Antibody Fv mutations against a Rikenellaceae Zn-ribbon protein

The target is a Zn-ribbon-containing, possibly RNA-binding protein from Rikenellaceae, or perhaps one domain of it: MLMGDLLEEFFKRPYIAAKVAEGKLPDTWREIVGDRAADVTTELRLEKHILYVRIQSSVLRSELFYQREALKEEINRRSGVRLVNAVIIR

The first template is this Fv, its heavy chain (HC) and light chain (LC) each numbered sequentially: VH: QVQLVQSGAEVKKPGASVKVSCKAFGYISTLSSMHWVRQAPGQGLEWVGWILIGPGVTKYAQKFQGRVTMTRDTSISTAYMELSRLRSDDTAVYYCARTNHLSALGEDGVWGQGTMVTVSS VL: DIQMTQSPSSVSASVGDRVTIACRASQDIDDGLNWYQQRPGKAPQLLIYAASYLKSGVPSRFSGSGSGTDFTLTINSLQPEDFATYYCQQVDDYPLTFGGGTKLEIK

Modelled complex:
């Protein structure tokens, strides 16, 4: 095994883990917020570690807004990587 | 398994205050919310407000705004509802109800047993 | 505030009957409606959320329907343990108001 191969494999691991976690994000979101909130989530988009969330319920949007830090922490914990640095609720 | 145990019945005079406690036994998530609902004798249910256990943010029904204060102490897994300037029509059973699924009170089947507050001269 | 009107205020029925309880919102609440059962002397318990989703562990004889302003709770094949008062609650806008309740009496 060449040294270059080891270095390439080492650098690919965080990228692959992040892509896997991103692909599971809709399921992770539903587990965290429950079926009701997930069903009224019309946008769940990750871009440069910022998670953009659109909620069609004013009550749920308000409650999720105040929970932004807890949501970020829970998403990252369940994902096993630092997937999200901020959550924006709109 | 989470259980909510509320403080005991209270008898108060008009103008006084009452503080009802709701202690959780079992796991409490920082994503949990605690709702307070009251029921006057022989009457229906009335939503008083909620507190988000993590950030401590509250929302109250407008008719209670200025008279109700909801707090929590996460170190002892206890939420509180204080109602001031009591009047006879505040006589009711006061329930706490926890949920991890926003706005679905008692989603995990967890309601306190209720606290009777009687306001009389 | 969103007013929730429940009807009937009481109903008397026999075991095995089908009972229908109505709930009307004063404005469009989409599917933001919960149904609760309260047995005498007990705290309420959630039956249905989002108008039609049965909470885990609730018997399948319970069902909910409707959206917008008109909602229905149906109990098929009424059982003795269904003797209780039933409340709807809107969860679309604050304050999270309840209906006046429907008392179901077993005859």
């Amino acid at each position: 095994m060449l040294m270059g191969d080891l270095l390439e494999e080492f650098f690919k691991r965080p990228y692959i883990a992040a892509k896997v976690a991103e692909g599971k994000l809709p399921d992770t979101w539903r587990e965290i917020v429950g079926d009701r909130a997930a069903d009224v989530t019309t946008e769940l988009r990750l871009e440069k570690h910022i998670l953009y969330v659109r909620i069609q319920s004013s009550v749920l949007r308000s409650e999720l807004f105040y929970q932004r830090e807890a949501l970020k922490e829970e998403i990252n914990r369940r994902s096993g990587v630092r997937l999200v640095n901020a959550v924006i609720i709109r | 398994q989470v259980q909510l145990v509320q403080s005991g019945a209270e008898v108060k005079k008009p103008g006084a205050s009452v503080k009802v406690s709701c202690k959780a036994f079992g796991y409490i998530s920082t994503l949990s919310s605690m709702h307070w609902v009251r029921q006057a004798p022989g009457q229906g249910l009335e939503w008083v407000g909620w507190i988000l256990i993590g950030p401590g943010v509250t929302k109250y029904a407008q008719k209670f705004q200025g008279r109700v204060t909801m707090t929590r102490d996460t170190s002892i897994s206890t939420a509180y509802m204080e109602l001031s300037r009591l009047r006879s029509d505040d006589t009711a059973v006061y329930y706490c109800a926890r949920t991890n699924h926003l706005s679905a009170l008692g989603e995990d089947g967890v309601w306190g047993q209720g606290t009777m507050v009687t306001v009389s001269s | 505030d969103i007013q929730m009107t429940q009807s009937p205020s009481s109903v008397s029925a026999s075991v095995g009957d089908r009972v229908t309880i109505a709930c009307r919102a004063s404005q469009d609440i989409d599917d933001g409606l919960n149904w609760y059962q309260q047995r005498p002397g007990k705290a309420p318990q959630l039956l249905i959320y989002a108008a039609s989703y049965l909470k885990s562990g609730v018997p399948s004889r319970f069902s909910g329907s409707g959206s917008g302003t008109d909602f229905t709770l149906t109990i098929n094949s009424l059982q003795p343990e269904d003797f209780a008062t039933y409340y709807c609650q809107q969860v679309d806008d604050y304050p999270l108001t309840f209906g006046g309740g429907t008392k179901l009496e077993i005859k």

All structures and outcomes here are computed predictions, not experimental measurements.

1. Could you tell me whether mutating HC asparagine 100 to valine loses or gains affinity relative to the template, the best design so far? Neither gain nor loss is predicted. HC Asn100 only grazes target Ile32, and valine finds no lasting partner. Packing by HC Trp50 on target Glu63 and HC Leu102 on target Leu64 lapses without evident cost. The template stays.

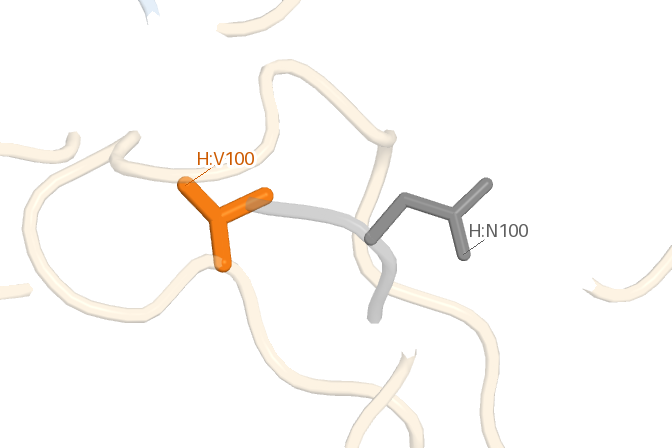
HC asparagine 100 to valine, with the old binder laid onto the new pose, shows the old side chain gray and the new orange, while target residues, blue elsewhere, are too distant to draw. The close-ups each come from a single predicted structure, whose polar contacts are dashed; the text goes by what most predictions agree on, which may be fewer bonds.

2. Does LC tyrosine 49 to asparagine weaken binding? No, predicted binding looks unaffected. This framework position trades a faint contact with target Asp35 for one with Arg36. HC Trp50 and His101 lose their packing on target Glu63 and Gly34, respectively. The mutation is not kept.

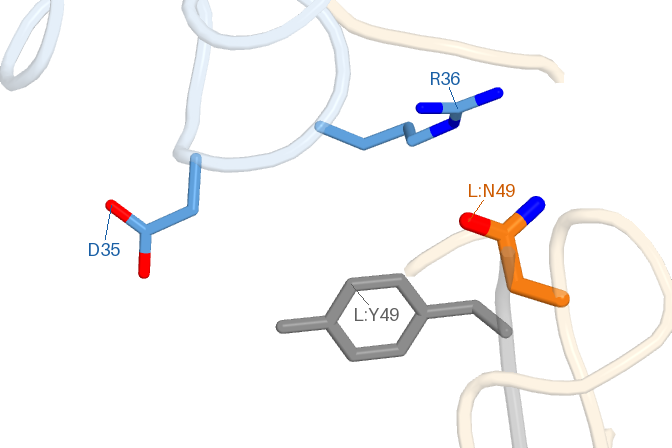
LC tyrosine 49 to asparagine is shown with target Asp35 and Arg36.

3. Is HC asparagine 100 to phenylalanine with LC glycine 32 to proline affinity-enhancing, affinity-reducing or neutral? Neutral, as modelled. The marginal contact of HC position 100 moves from target Ile32 to Glu63, and LC position 32 stops brushing target Arg36. LC Asp31 gains a hydrogen bond to target Ser57, while HC His101 leaves target Gly34. These shifts may cancel, and the template stands.

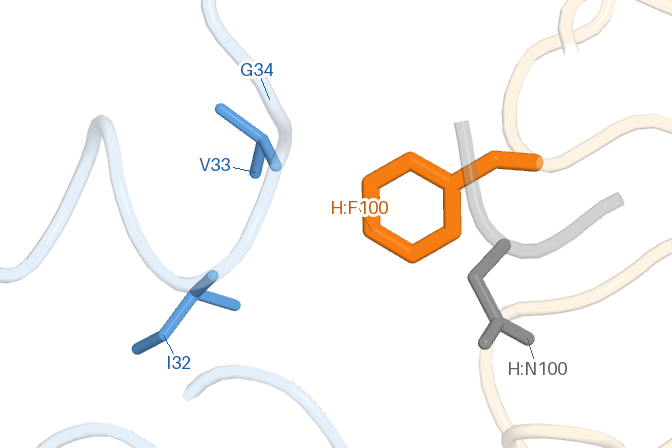
HC asparagine 100 to phenylalanine is shown with target Ile32, Val33 and Gly34.

4. Does the LC aspartate 93 to methionine design lose or gain affinity? It gains predicted affinity and becomes the template. Both CDR-L3 residues merely skim target Ser58 and Val59, so local contacts do not explain this. The benefit may be indirect: HC Leu102 now meets target Val33, HC Glu107 meets target Gly34, and LC Tyr53 hydrogen-bonds to target Asp39.

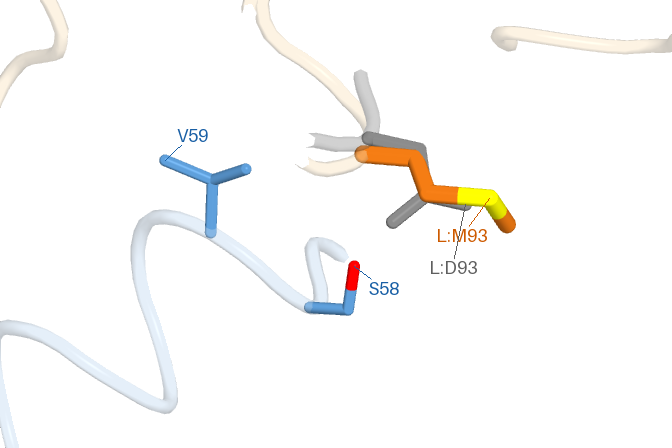
LC aspartate 93 to methionine is shown with target Ser58 and Val59.

5. Does HC leucine 102 to proline weaken binding? No, it strengthens predicted binding and is carried forward. In CDR-H3, leucine rests against target Val33, Glu63, Leu64 and Leu71, and proline keeps all but Leu71. Contacts alone do not explain the gain, but proline's ring may steady the loop while still suiting this largely nonpolar patch.

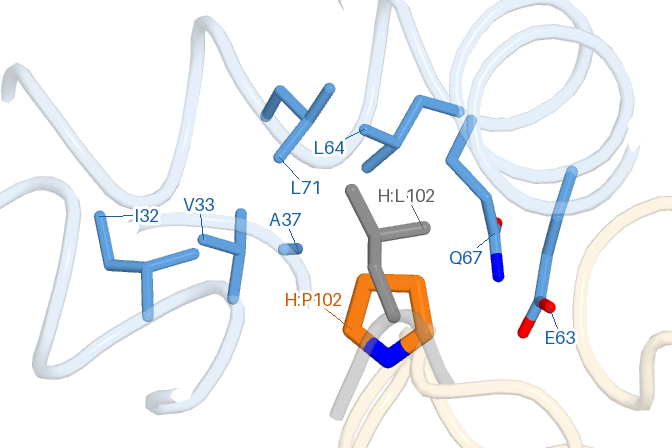
HC leucine 102 to proline is shown with target residues including Val33, Glu63, Leu64 and Leu71.

6. How would you classify HC leucine 31 to asparagine with LC tyrosine 53 to phenylalanine? Strongly affinity-reducing, by prediction. In the template, HC Leu31 of CDR-H1 nestles among target Ile32, Gln67, Ala70 and Leu71, with a backbone hydrogen bond to Gln67. LC Tyr53 lies against target Asp35 and hydrogen-bonds to Asp39. The design cannot be placed reliably on the target. A polar amide in a greasy site, the missing hydroxyl, or both could be responsible.

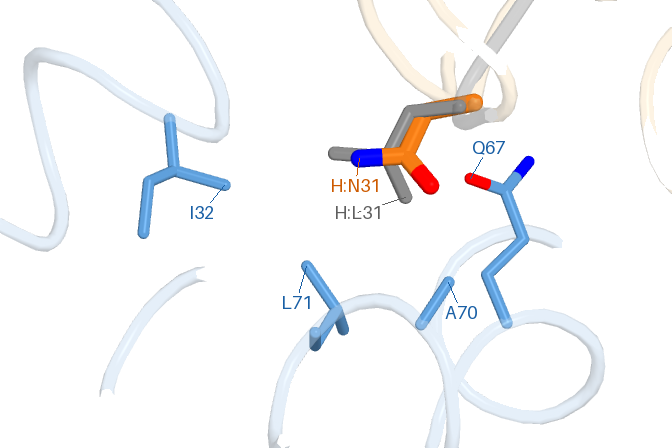
HC leucine 31 to asparagine is shown with target Ile32, Gln67, Ala70 and Leu71.

7. Is affinity lost or gained with HC leucine 52 to isoleucine? A loss is predicted. Leucine in CDR-H2 spans target Glu63, Tyr66 and Gln67, whereas isoleucine misses Glu63. The two are the same size, so branching nearer the backbone probably fits this helix less well.

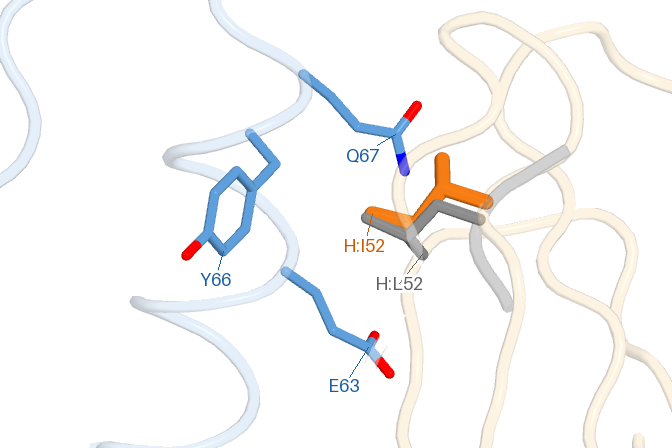
HC leucine 52 to isoleucine is shown with target Glu63, Tyr66 and Gln67.

8. Does HC leucine 52 to lysine weaken binding? Yes, predicted binding falls sharply. Leucine's fit against target Glu63, Tyr66 and Gln67 gives way to an uncertain binding arrangement. Although the glutamate might seem to invite a positive charge, the site apparently prefers nonpolar packing.

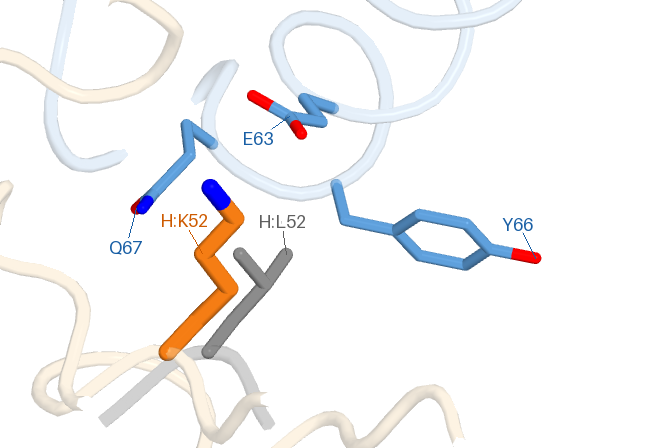
HC leucine 52 to lysine is shown with target Glu63, Tyr66 and Gln67.

9. Is HC proline 102 to aspartate affinity-enhancing, affinity-reducing or neutral? Severely affinity-reducing, as computed. Proline sits against target Val33, Glu63 and Leu64, while aspartate yields no convincing complex. Burying a carboxylate beside nonpolar side chains and another acid is probably costly.

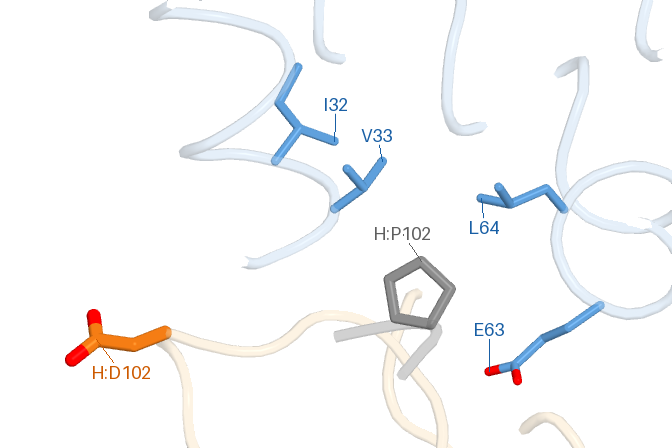
HC proline 102 to aspartate, laid onto the template's pose, is shown with target Ile32, Val33, Glu63 and Leu64.

10. Does HC proline 102 to tyrosine with LC aspartate 31 to valine lose or gain affinity? It loses a great deal of predicted affinity, and its placement is uncertain. Tyrosine may crowd proline's site by target Val33, Glu63 and Leu64, and valine cannot keep the salt bridge from LC Asp31 to target Arg36. Their effects cannot be separated.

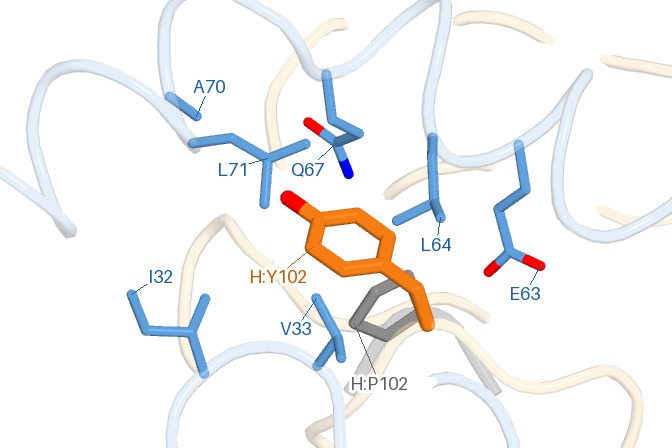
HC proline 102 to tyrosine is shown with target residues including Val33, Glu63, Leu64 and Gln67.

11. Does HC leucine 31 to proline with HC proline 102 to leucine weaken binding? Yes, the predicted loss is large, and no dependable complex emerges. This design differs from design 4 only by HC Pro31, which points to that mutation as the main cause. Proline may distort CDR-H1 and fall short of leucine's reach toward target Ile32, Ala70 and Leu71.

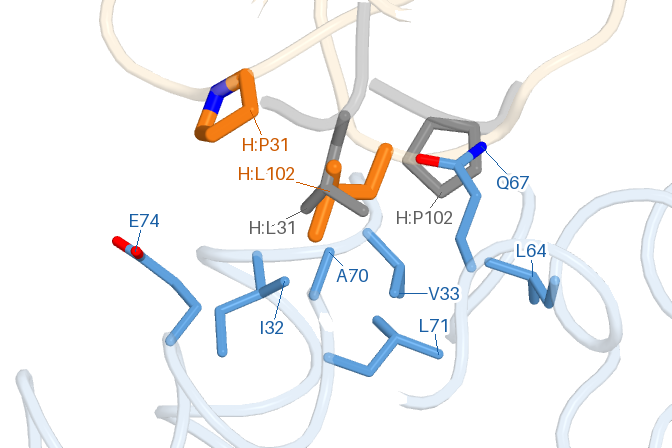
HC leucine 31 to proline and proline 102 to leucine are shown with target residues including Ile32, Val33, Leu64 and Leu71.

12. How would you classify HC serine 103 to arginine? Strongly affinity-reducing, as modelled. Serine in CDR-H3 only brushes target Leu60 and Glu63. Arginine presses on Leu60 and forms a backbone hydrogen bond with Glu63, to which LC Tyr94 also bonds. However, its charge approaches target Arg36, and HC Glu107 loses its hold on target Asp35 and the Arg36 backbone. Repulsion and disruption seem to outweigh the added contacts.

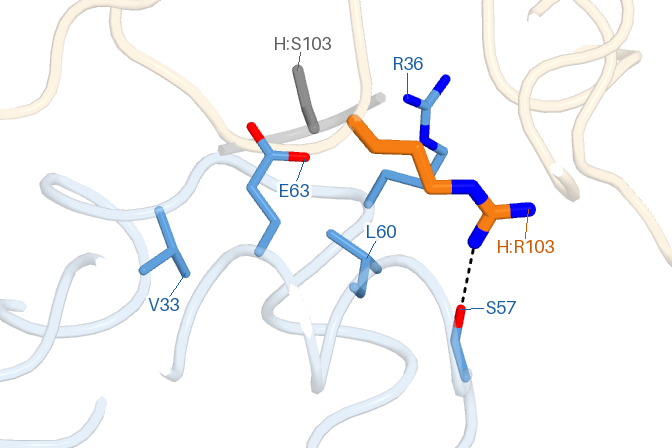
HC serine 103 to arginine is shown with target residues including Arg36, Leu60 and Glu63.

13. Is affinity lost or gained with HC histidine 101 to arginine plus HC serine 103 to valine? A loss is predicted. Arginine keeps histidine's contacts with target Val33 and Gly34. Valine sits closer than serine to target Leu60 and adds a backbone hydrogen bond to Glu63. HC Glu107 again loses its bond to the target Arg36 backbone, a possible cause that cannot be assigned to either mutation.

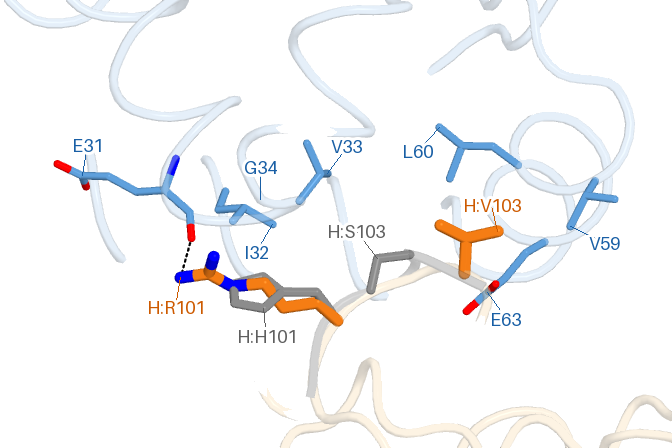
HC histidine 101 to arginine and serine 103 to valine are shown with target residues including Val33, Gly34, Leu60 and Glu63.

14. Does HC serine 103 to aspartate with LC valine 91 to tyrosine weaken binding? Yes, predicted binding drops steeply, leaving no trustworthy structure. Aspartate could repel target Glu63, which serine grazes, and tyrosine could be too bulky where valine just reaches target Val59. Either might explain the loss.

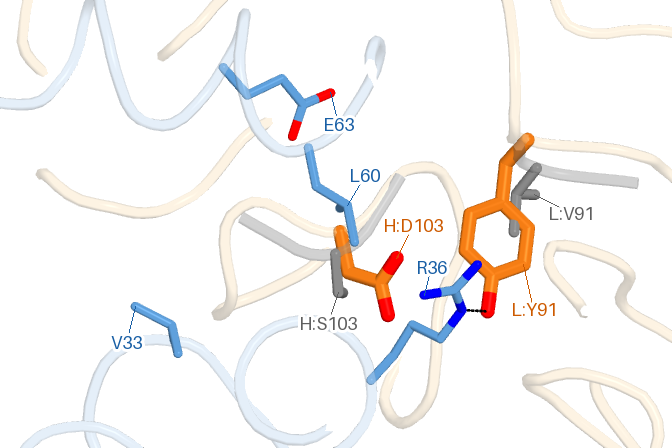
HC serine 103 to aspartate and LC valine 91 to tyrosine are shown with target Val33, Arg36, Leu60 and Glu63.

15. Is HC serine 103 to threonine with LC tyrosine 49 to phenylalanine affinity-enhancing, affinity-reducing or neutral? Affinity-reducing, by prediction. Threonine adds only a faint contact with target Val33, and phenylalanine removes the hydrogen bond LC Tyr49 makes to target Asp35 in this template. Either could matter, although replacing LC Tyr49 is neutral in design 2, whose template lacks that bond.

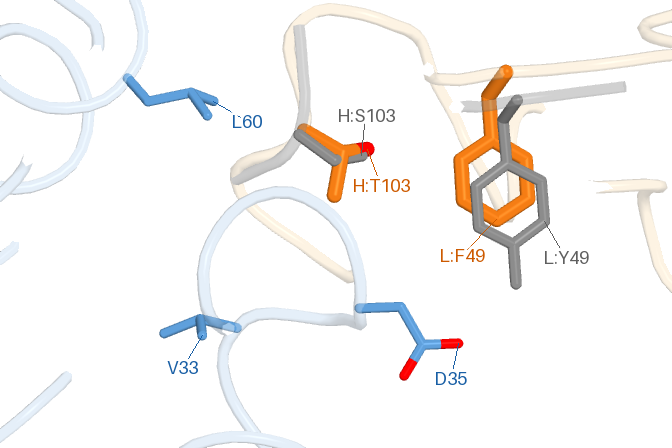
HC serine 103 to threonine and LC tyrosine 49 to phenylalanine are shown with target Val33, Asp35 and Leu60.

16. Does HC leucine 31 to phenylalanine with LC glycine 32 to aspartate lose or gain affinity? It gains greatly in predicted affinity and replaces design 5 as the template. Phenylalanine keeps leucine's packing on target Ile32, Gln67, Ala70 and Leu71 and extends to Glu74, though the backbone hydrogen bond disappears. Aspartate forms a salt bridge with target Arg36, which glycine hardly reaches. HC Trp50 gains packing on target Glu63, while HC Leu52 leaves target Gln67. Broader packing and charge pairing are both plausible causes, but neither is tested alone.

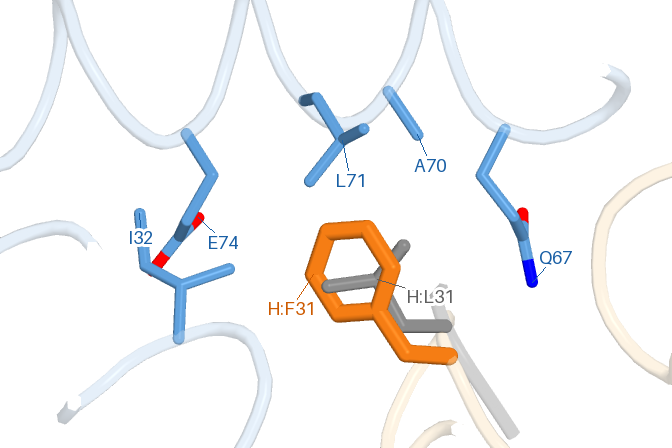
HC leucine 31 to phenylalanine is shown with target Ile32, Gln67, Ala70, Leu71 and Glu74.

17. Does LC tyrosine 94 to serine weaken binding? Yes, predicted binding is far weaker. The CDR-L3 tyrosine leans on target Val59, which serine scarcely reaches, and LC Leu96 loses that contact too. The ring probably both covers the valine and supports neighboring packing.

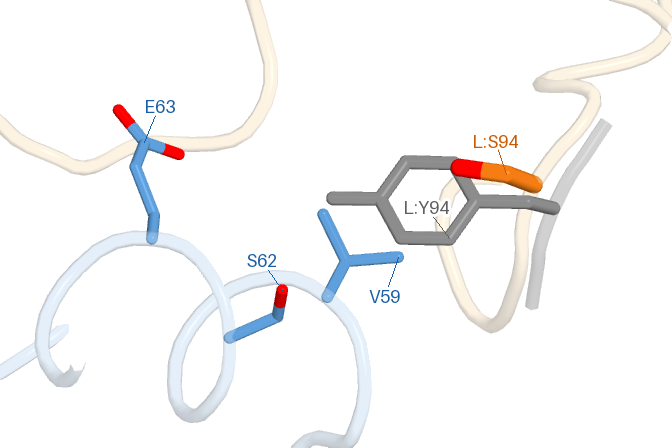
LC tyrosine 94 to serine is shown with target Val59, Ser62 and Glu63.

Design 16 is the best overall, carrying HC Phe31 and Pro102 with LC Asp32 and Met93. It is predicted to bind far better than the start, with moderate confidence in its modelled interface: VH: QVQLVQSGAEVKKPGASVKVSCKAFGYISTFSSMHWVRQAPGQGLEWVGWILIGPGVTKYAQKFQGRVTMTRDTSISTAYMELSRLRSDDTAVYYCARTNHPSALGEDGVWGQGTMVTVSS VL: DIQMTQSPSSVSASVGDRVTIACRASQDIDDDLNWYQQRPGKAPQLLIYAASYLKSGVPSRFSGSGSGTDFTLTINSLQPEDFATYYCQQVDMYPLTFGGGTKLEIK

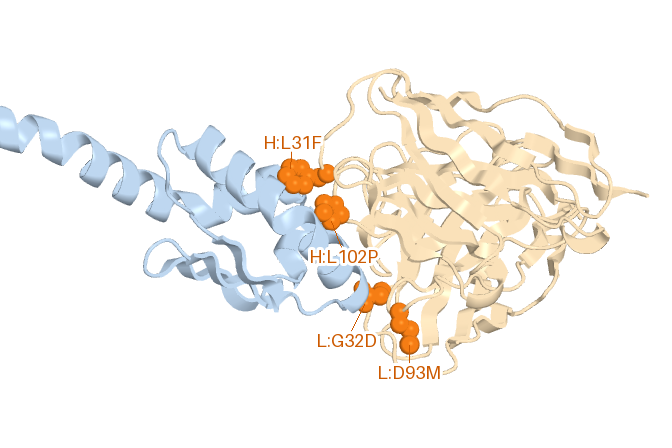
The final complex shows the target pale blue, the binder pale orange, and side chains that differ from the start as orange spheres.

Against this target, the predictions favor nonpolar packing on the helices alongside acidic partners for Arg36. HC position 31 suits a large hydrophobic residue against target Ile32, Ala70 and Leu71. HC position 102 suits a compact proline against target Val33 and Leu64. HC Leu52, flanked by HC Trp50 and Val57, covers target Glu63 and Tyr66, while LC Tyr94 and Leu96 cover target Val59. LC Asp31 and Asp32 pair with target Arg36, whose backbone bonds to HC Glu107. LC Met93 is favored over aspartate, perhaps indirectly.

The predictions disfavor lysine or isoleucine at HC 52, aspartate at HC 102, proline at HC 31, and shrinking LC Tyr94 to serine. HC 103 appears best left as a small serine: arginine is costly alone, and every paired replacement tried there also fares worse.